Reading the interface of a minibinder against 8-oxo-dGTP diphosphatase

The target, a bacterial 8-oxo-dGTP diphosphatase, had this sequence: MTKLNGKRKKKVEVCCCILIYENKILILKRNHMGPRNGLWEFPGGKIEDETPIDCTKRELKEEINIEINNIKYLCKVKKEYEDIFISLTSFISFLDSAFTPSLKVHSEFRWIASSELHKFSFPEANREIIDILIKSGY

The starting 68-residue minibinder had this sequence: MERIYRMYEILGIDSDEIIELLVDDKAELHYDEDLNPYFTFGEDISEEEKKEIEEIAEKHGIKVKENQ

Predicted structure:
Amino acid sequence: MTKLNGKRKKKVEVCCCILIYENKILILKRNHMGPRNGLWEFPGGKIEDETPIDCTKRELKEEINIEINNIKYLCKVKKEYEDIFISLTSFISFLDSAFTPSLKVHSEFRWIASSELHKFSFPEANREIIDILIKSGY
Amino acid sequence: MERIYRMYEILGIDSDEIIELLVDDKAELHYDEDLNPYFTFGEDISEEEKKEIEEIAEKHGIKVKENQ
């Protein structure tokens, strides 16, 4: 339960997964819908009556058509806004094989080095994740 | 060391008992300036839960710090 000024805020739980292949990170460009038009993101989505791990696996299959069996917890980011509280649970998976994402809802994908992350615009909620990835190197 | 592979090159926690603590917000995972993981206690956890978290953290070589 999260409060601000003595009032309850709406809580939104979100998951994502960082996919790494040979020190390259998969990033996806959002389709032109909503206020985050043109921003990049990691695969993921809202958690609905499911565990964060199950949500993450479902979103990976739905968005880019990959099934993974080695998923690790990376971090949880909590962002407090005036009317909403966002909890983002991030996982990470190191792939043994390359794959080409099937883009079902995204317009573009890139495999980039962590040193290139600063060249792309991400939602602010992803900042802590980006910082971890940049510090980890390649 | 019983597993010899590129452990230090791989981010993330794959222990089920740790992941359960973190998903349930019983503990919080943080990274220091050198990317060493450490726990802090979640909100409203009991003394028994704190002891459990400390035992799990010790088993995995993860420090537990107090929130400042």

The site on the target centred on a strand running from Lys72 to Lys78, with Ile92 and Phe94 alongside. Helical residues Pro52 and Ile53 lay on one flank, and Ile132, Lys135 and Ser136 on the other, near Tyr138 in a loop. All structures and binding effects here were computed, and only experiments could confirm them. Each variant was compared with its parent, the best design up to that point.

Variant 1 changed binder isoleucine 10 to leucine, leucine 11 to valine, valine 23 to isoleucine and leucine 29 to phenylalanine. The original residues touched, respectively, target Lys72 and Phe94; Leu74, Ile92 and Ile132; Pro52 and Lys76; and Tyr73. Predicted binding strength shrank sharply. Val11 packed only against target Leu74, and position 23 lost its backbone hydrogen bond to target Lys76. Valine may have been too short to span the hydrophobic patch.

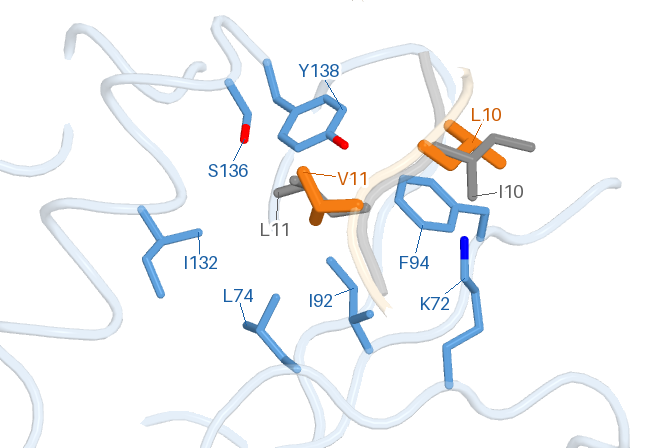
Leucine 11 to valine and isoleucine 10 to leucine near target Leu74 and Phe94, with old side chains gray, new ones orange and target residues blue. In every panel, a dashed line is a polar contact in that particular model; only those that persist from model to model count as bonds in the text.

Variant 2 changed isoleucine 10 to arginine, leucine 11 to isoleucine, valine 23 to threonine and leucine 35 to phenylalanine. Binder Leu35 had rested on target Lys135 and Ser136. With these mutations, modelled binding appeared diminished. Ile11 traded target Ile92 and Ile132 for Tyr138, and Phe35 reached target Ile132. Binder Tyr31 stopped packing on target Leu74 and position 23 lost its bond to target Lys76, losses that perhaps outweighed the gains.

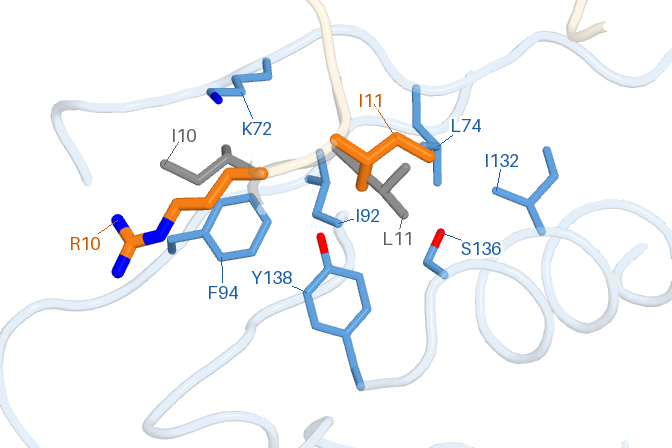
Leucine 11 to isoleucine and isoleucine 10 to arginine near target Leu74, Phe94 and Tyr138.

Variant 3 changed glycine 12 to alanine, aspartate 16 to alanine and valine 23 to glutamate. Gly12 had grazed target Lys72, Tyr73 and Ile92, while Asp16 had no lasting contact. So altered, the binder was predicted to bind much worse. Glu23 hydrogen bonded to the backbone of target Ile53, but binder Leu22 lost its bond to target Lys76, and binder Asp25 its salt bridge to target Lys78. Glycine permits unusual backbone angles, so replacing it might have strained the loop.

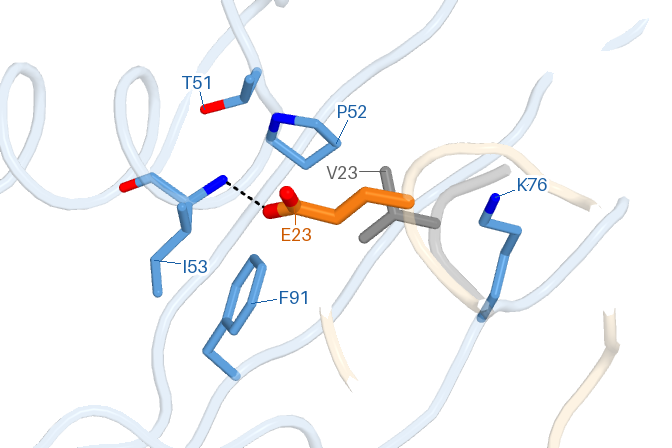
Valine 23 to glutamate beside target Pro52, Ile53 and Lys76.

Variant 4 changed glycine 12 to valine, valine 23 to threonine, aspartate 25 to glutamate and tyrosine 31 to arginine. Asp25 had paired with target Lys76 and Lys78; Tyr31 had packed on target Leu74 and Ile132 and hydrogen bonded to the Leu74 backbone. Relative to the parent, the computed association weakened greatly. Arg31 kept the bond without the packing, and Thr23 lost contact. The longer Glu25 gave up target Lys78 and approached target Glu13, a probable source of repulsion.

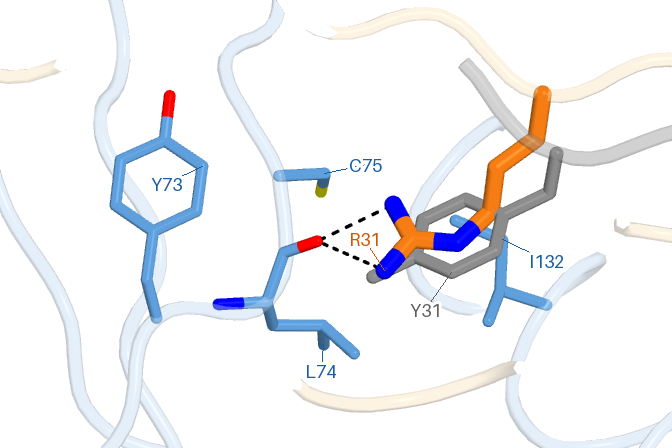
Tyrosine 31 to arginine beside target Leu74 and Ile132.

Variant 5 changed glutamate 2 to serine, tyrosine 5 to glutamine and glutamate 33 to aspartate, all at loop positions without steady target contact. It was expected to keep roughly the parent's affinity, and was not retained. Asp33 gained a salt bridge to target Lys135. Exposed ion pairs often contribute little, because water already stabilizes both charges.

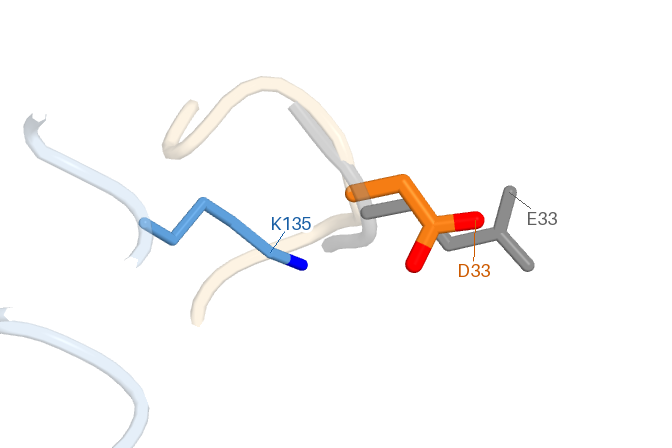
Glutamate 33 to aspartate beside target Lys135.

Variant 6 changed methionine 7 to glycine, isoleucine 10 to lysine and lysine 26 to isoleucine. Of these, only Ile10 had held steady contacts, with target Lys72 and Phe94. Predicted binding strength grew, and this variant became the parent, with all three mutations carried forward. Gly7 brushed target Ser136 through Tyr138, Lys10 grazed target Lys72, and Ile26 made no steady contact. Binder Val23 now also packed on target Tyr73. Glycine may have let the loop settle, but these light contacts did not clearly explain the gain.

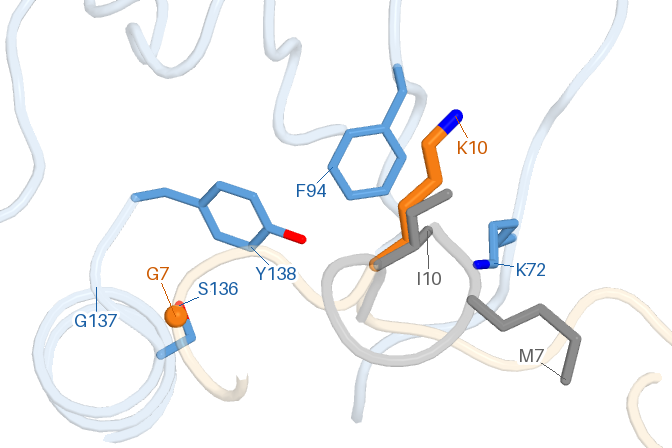
Methionine 7 to glycine and isoleucine 10 to lysine near target Lys72, Phe94 and Tyr138, with the old binder laid onto the new pose.

Variant 7 changed leucine 11 to isoleucine, isoleucine 13 to leucine, leucine 22 to phenylalanine and glutamate 28 to arginine. In the new parent, Leu11 bonded through its backbone to target Lys72 and packed on target Leu74, Ile92, Ile132 and Ser136. Ile13 and Leu22 both engaged target Tyr73, and Glu28 grazed target Lys78. In the presence of these mutations, modelled binding appeared greatly diminished. Leu13 and Phe22 preserved their contacts, but Ile11 lost target Lys72 and Ile132, and binder Val23 left target Tyr73. Arg28 also put positive charge near a lysine-rich surface, possibly adding to the cost.

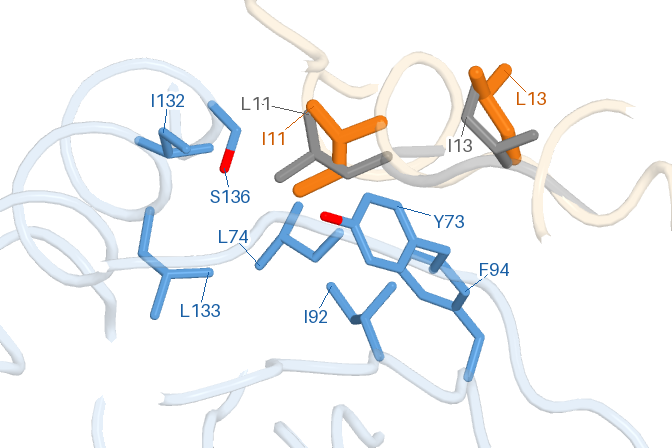
Leucine 11 to isoleucine and isoleucine 13 to leucine near target Tyr73, Leu74 and Ile92.

Variant 8 changed tyrosine 8 to leucine, aspartate 25 to leucine, aspartate 32 to valine and glutamate 43 to aspartate. Apart from the Asp25 salt bridges, these residues had only skimmed the target. The resulting binder was predicted to bind far worse, and it could not be placed reliably. Leucine cannot pair with the target's lysines, which made position 25 a plausible but unproven cause.

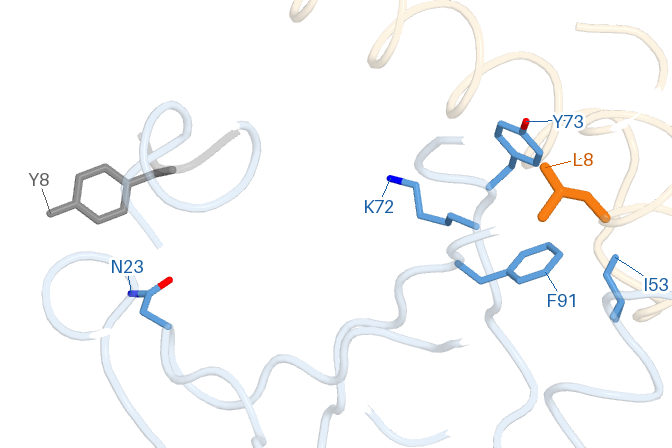
Tyrosine 8 to leucine with target Asn23, Lys72 and Tyr73, the variant laid onto the earlier design's pose.

Variant 9 changed glycine 12 to aspartate, leucine 22 to isoleucine, glutamate 33 to aspartate and leucine 35 to asparagine. Gly12 and Leu22 had lain along the target strand, while Glu33 and Leu35 met target Lys135. The computed association weakened severely, again leaving the binding orientation uncertain. Aspartate 33 had been tolerated earlier, so suspicion fell more on the other mutations.

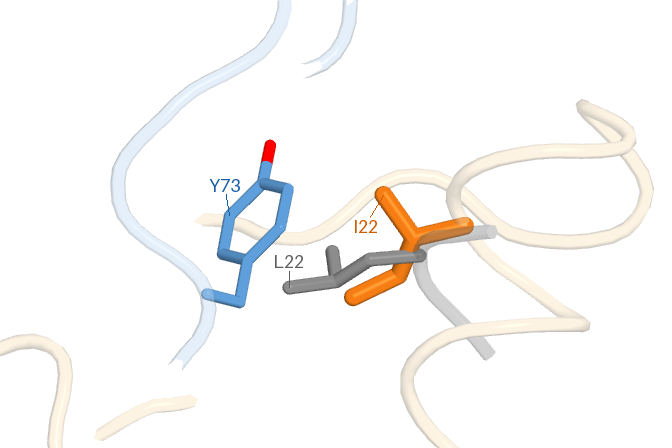
Leucine 22 to isoleucine with target Tyr73.

Variant 10 changed lysine 10 to phenylalanine, isoleucine 13 to tyrosine and aspartate 14 to tryptophan. Lys10 and Asp14 had touched target Lys72, and Ile13 had paired backbone to backbone with target Tyr73. The variant was expected to lose much of its affinity. That pairing vanished, although Trp14 bonded to the same target backbone. Binder Leu11, Ile19 and Leu22 also lost contacts, suggesting that the large rings displaced the loop.

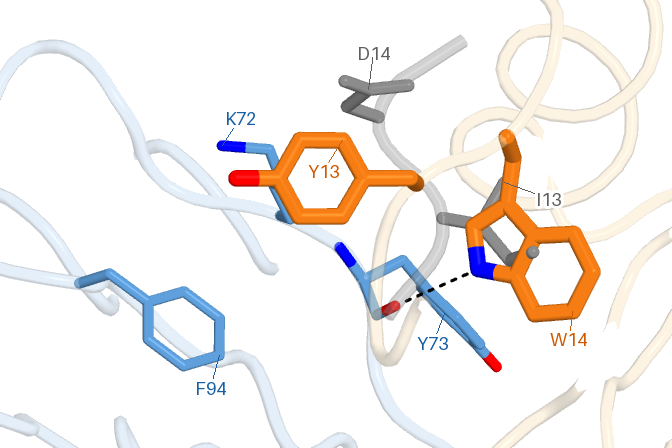
Isoleucine 13 to tyrosine and aspartate 14 to tryptophan near target Lys72 and Tyr73.

Variant 11 changed glycine 7 to glutamine, tyrosine 8 to leucine, glycine 12 to alanine and valine 23 to threonine. The first three had touched the target lightly, while Val23 engaged target Pro52, Tyr73 and Lys76. Predicted binding strength fell steeply. Thr23 kept those contacts and Leu8 reached target Phe94, but binder Leu11 lost target Lys72, Leu74 and Ile92. Removing both glycines probably reshaped the loop.

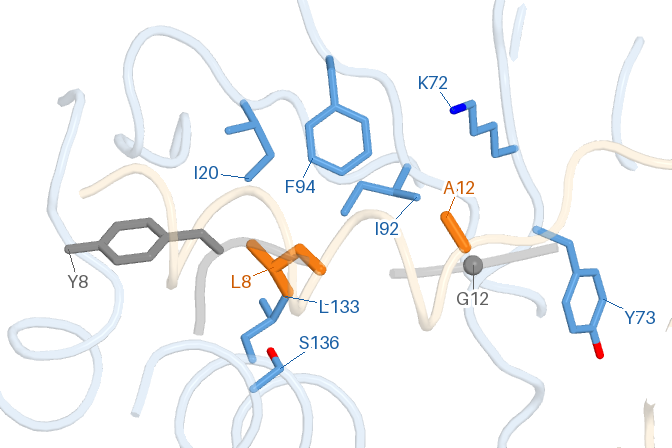
Tyrosine 8 to leucine and glycine 12 to alanine near target Lys72, Phe94 and Ser136, with the old binder laid onto the new pose.

Variant 12 changed leucine 11 to methionine, leucine 22 to histidine, glutamate 28 to leucine and leucine 35 to methionine. The leucines had covered target Leu74, Tyr73 and Lys135, respectively, and Glu28 had brushed target Lys78. Modelled binding appeared much diminished. Both methionines kept most contacts, but the binder shifted, and His22 and Val23 came away from the target. Polar histidine was probably a poor substitute against the ring of target Tyr73.

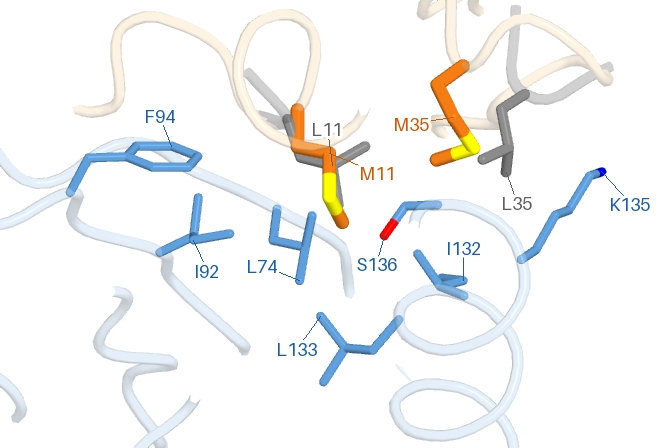
Leucine 11 to methionine and leucine 35 to methionine near target Leu74, Ile92 and Lys135.

Variant 13 changed lysine 10 to leucine, isoleucine 13 to valine and glutamate 28 to leucine, at positions touching target Lys72, Tyr73 and Lys78, respectively. With these mutations, the binder was predicted to bind worse. Val13 kept the backbone pairing and added packing on target Tyr73, while Leu28 made no steady contact. The contacts offered little explanation, though losing an acid near the target's lysines may have mattered.

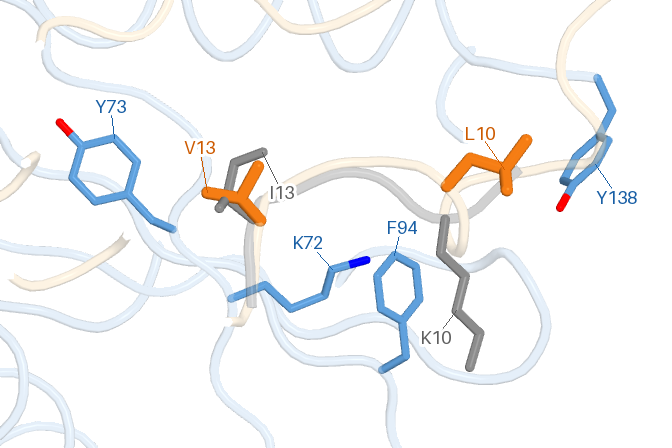
Isoleucine 13 to valine and lysine 10 to leucine near target Lys72 and Tyr73.

Variant 14 changed leucine 11 to tryptophan, isoleucine 13 to glutamine, leucine 22 to tyrosine and glutamate 33 to asparagine. Leu11 had occupied the hydrophobic patch, Ile13 and Leu22 had held target Tyr73, and Glu33 had bonded through its backbone to target Lys135. The computed association weakened drastically, and no dependable placement emerged. Tryptophan may have been too bulky, but no mutation could be singled out.

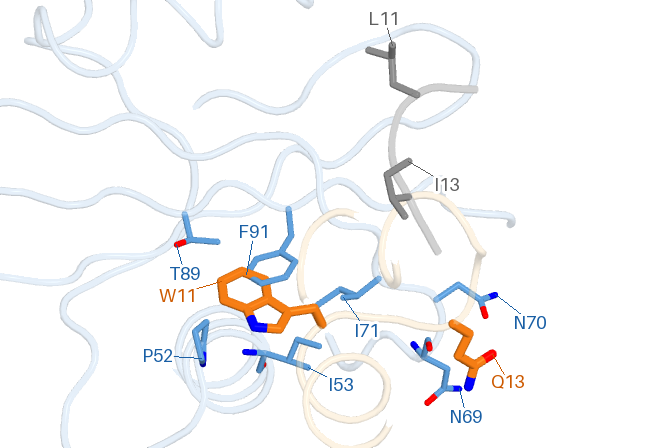
Leucine 11 to tryptophan and isoleucine 13 to glutamine with target Pro52, Ile53 and Ile71, the variant laid onto the earlier design's pose.

Variant 15 changed glycine 7 to methionine, lysine 10 to glutamate and tyrosine 31 to phenylalanine. Gly7 and Lys10 had made glancing contacts, whereas Tyr31 both packed on and bonded to target Leu74. A large loss of affinity was expected. The binder sat differently, with Met7 and Glu10 out of contact. Phe31 still packed but lacked the hydroxyl for the hydrogen bond, which may have helped fix the orientation.

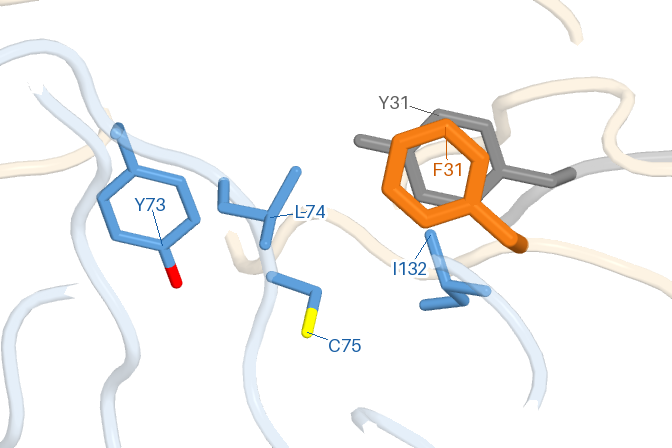
Tyrosine 31 to phenylalanine beside target Leu74, Cys75 and Ile132.

Variant 16 changed leucine 11 to isoleucine, isoleucine 19 to leucine and leucine 35 to phenylalanine, at positions packing on target Leu74, Tyr73 and Lys135, respectively. Predicted binding strength shrank greatly. Leu19 kept its contact, Ile11 reached target Tyr138, and Phe35 lost target Ser136. As in variant 2, binder Tyr31 stopped packing on target Leu74 and position 23 lost its bond to target Lys76. Both variants carried Phe35, whose bulk might have disturbed the fit.

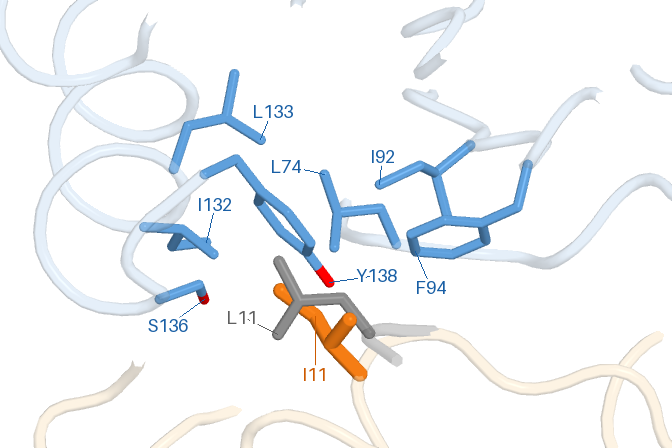
Leucine 11 to isoleucine near target Leu74, Ser136 and Tyr138.

Variant 17 changed glutamate 2 to serine, leucine 11 to isoleucine, valine 23 to glutamate and glutamate 33 to arginine. Glu2 had been out of contact, while the others had engaged the hydrophobic patch, target Pro52 and target Lys135, respectively. Modelled binding appeared enhanced, and all four mutations were kept. Ile11 packed on target Leu74 and Tyr138, with a backbone hydrogen bond to the latter. Glu23 packed on target Pro52 and Ile53 and bonded to the Ile53 backbone, while Arg33 only grazed target Lys135. Ile11 and Glu23 had each appeared in poorer variants; here they may have helped because the central contacts survived.

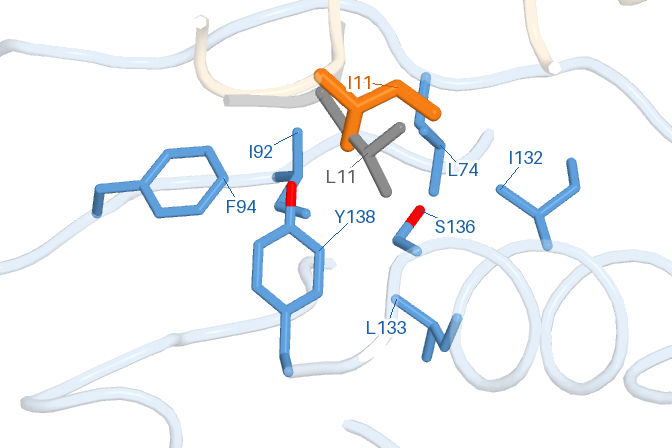
Leucine 11 to isoleucine near target Leu74, Ile92 and Tyr138.

Variant 17, which also inherited the mutations of variant 6, was the best design overall. It was predicted to bind better than the start, with a confidently modelled interface, and had this sequence: MSRIYRGYEKIGIDSDEIIELLEDDIAELHYDRDLNPYFTFGEDISEEEKKEIEEIAEKHGIKVKENQ

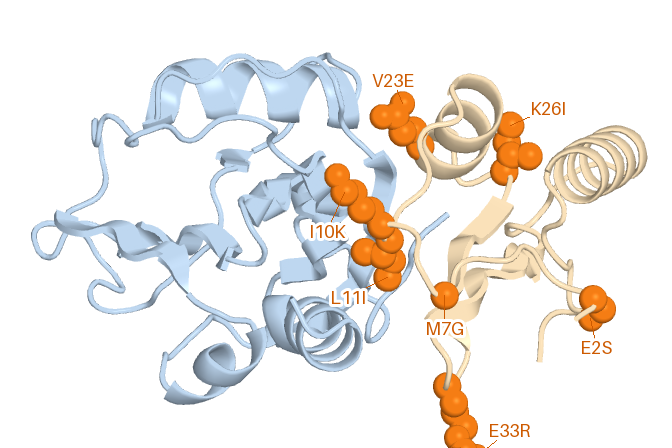
The final complex, with the target pale blue, the binder pale orange and side chains that differ from the start as orange spheres.

The predictions favored a binder that held the target strand firmly. Binder Ile13 paired with the backbone of target Tyr73, while the aliphatic Ile19, Leu22 and Leu29 packed on that residue. Binder Tyr31 supplied both a ring and a hydroxyl for target Leu74, and the short, acidic Asp25 paired with target Lys76 and Lys78. On the flanks, the models favored leucine at binder position 35, leucine or isoleucine at 11, and valine or glutamate at 23, depending on the accompanying mutations.

The predictions argued against replacing binder glycines 7 and 12, crowding positions 11 to 14, 22 or 35 with aromatic rings, or removing the acids near target Lys78. Since mutations always came in groups, each preference remained an inference. In these models, new contacts at the edges seldom made up for loosening the hold on target Tyr73, Leu74 and Lys76.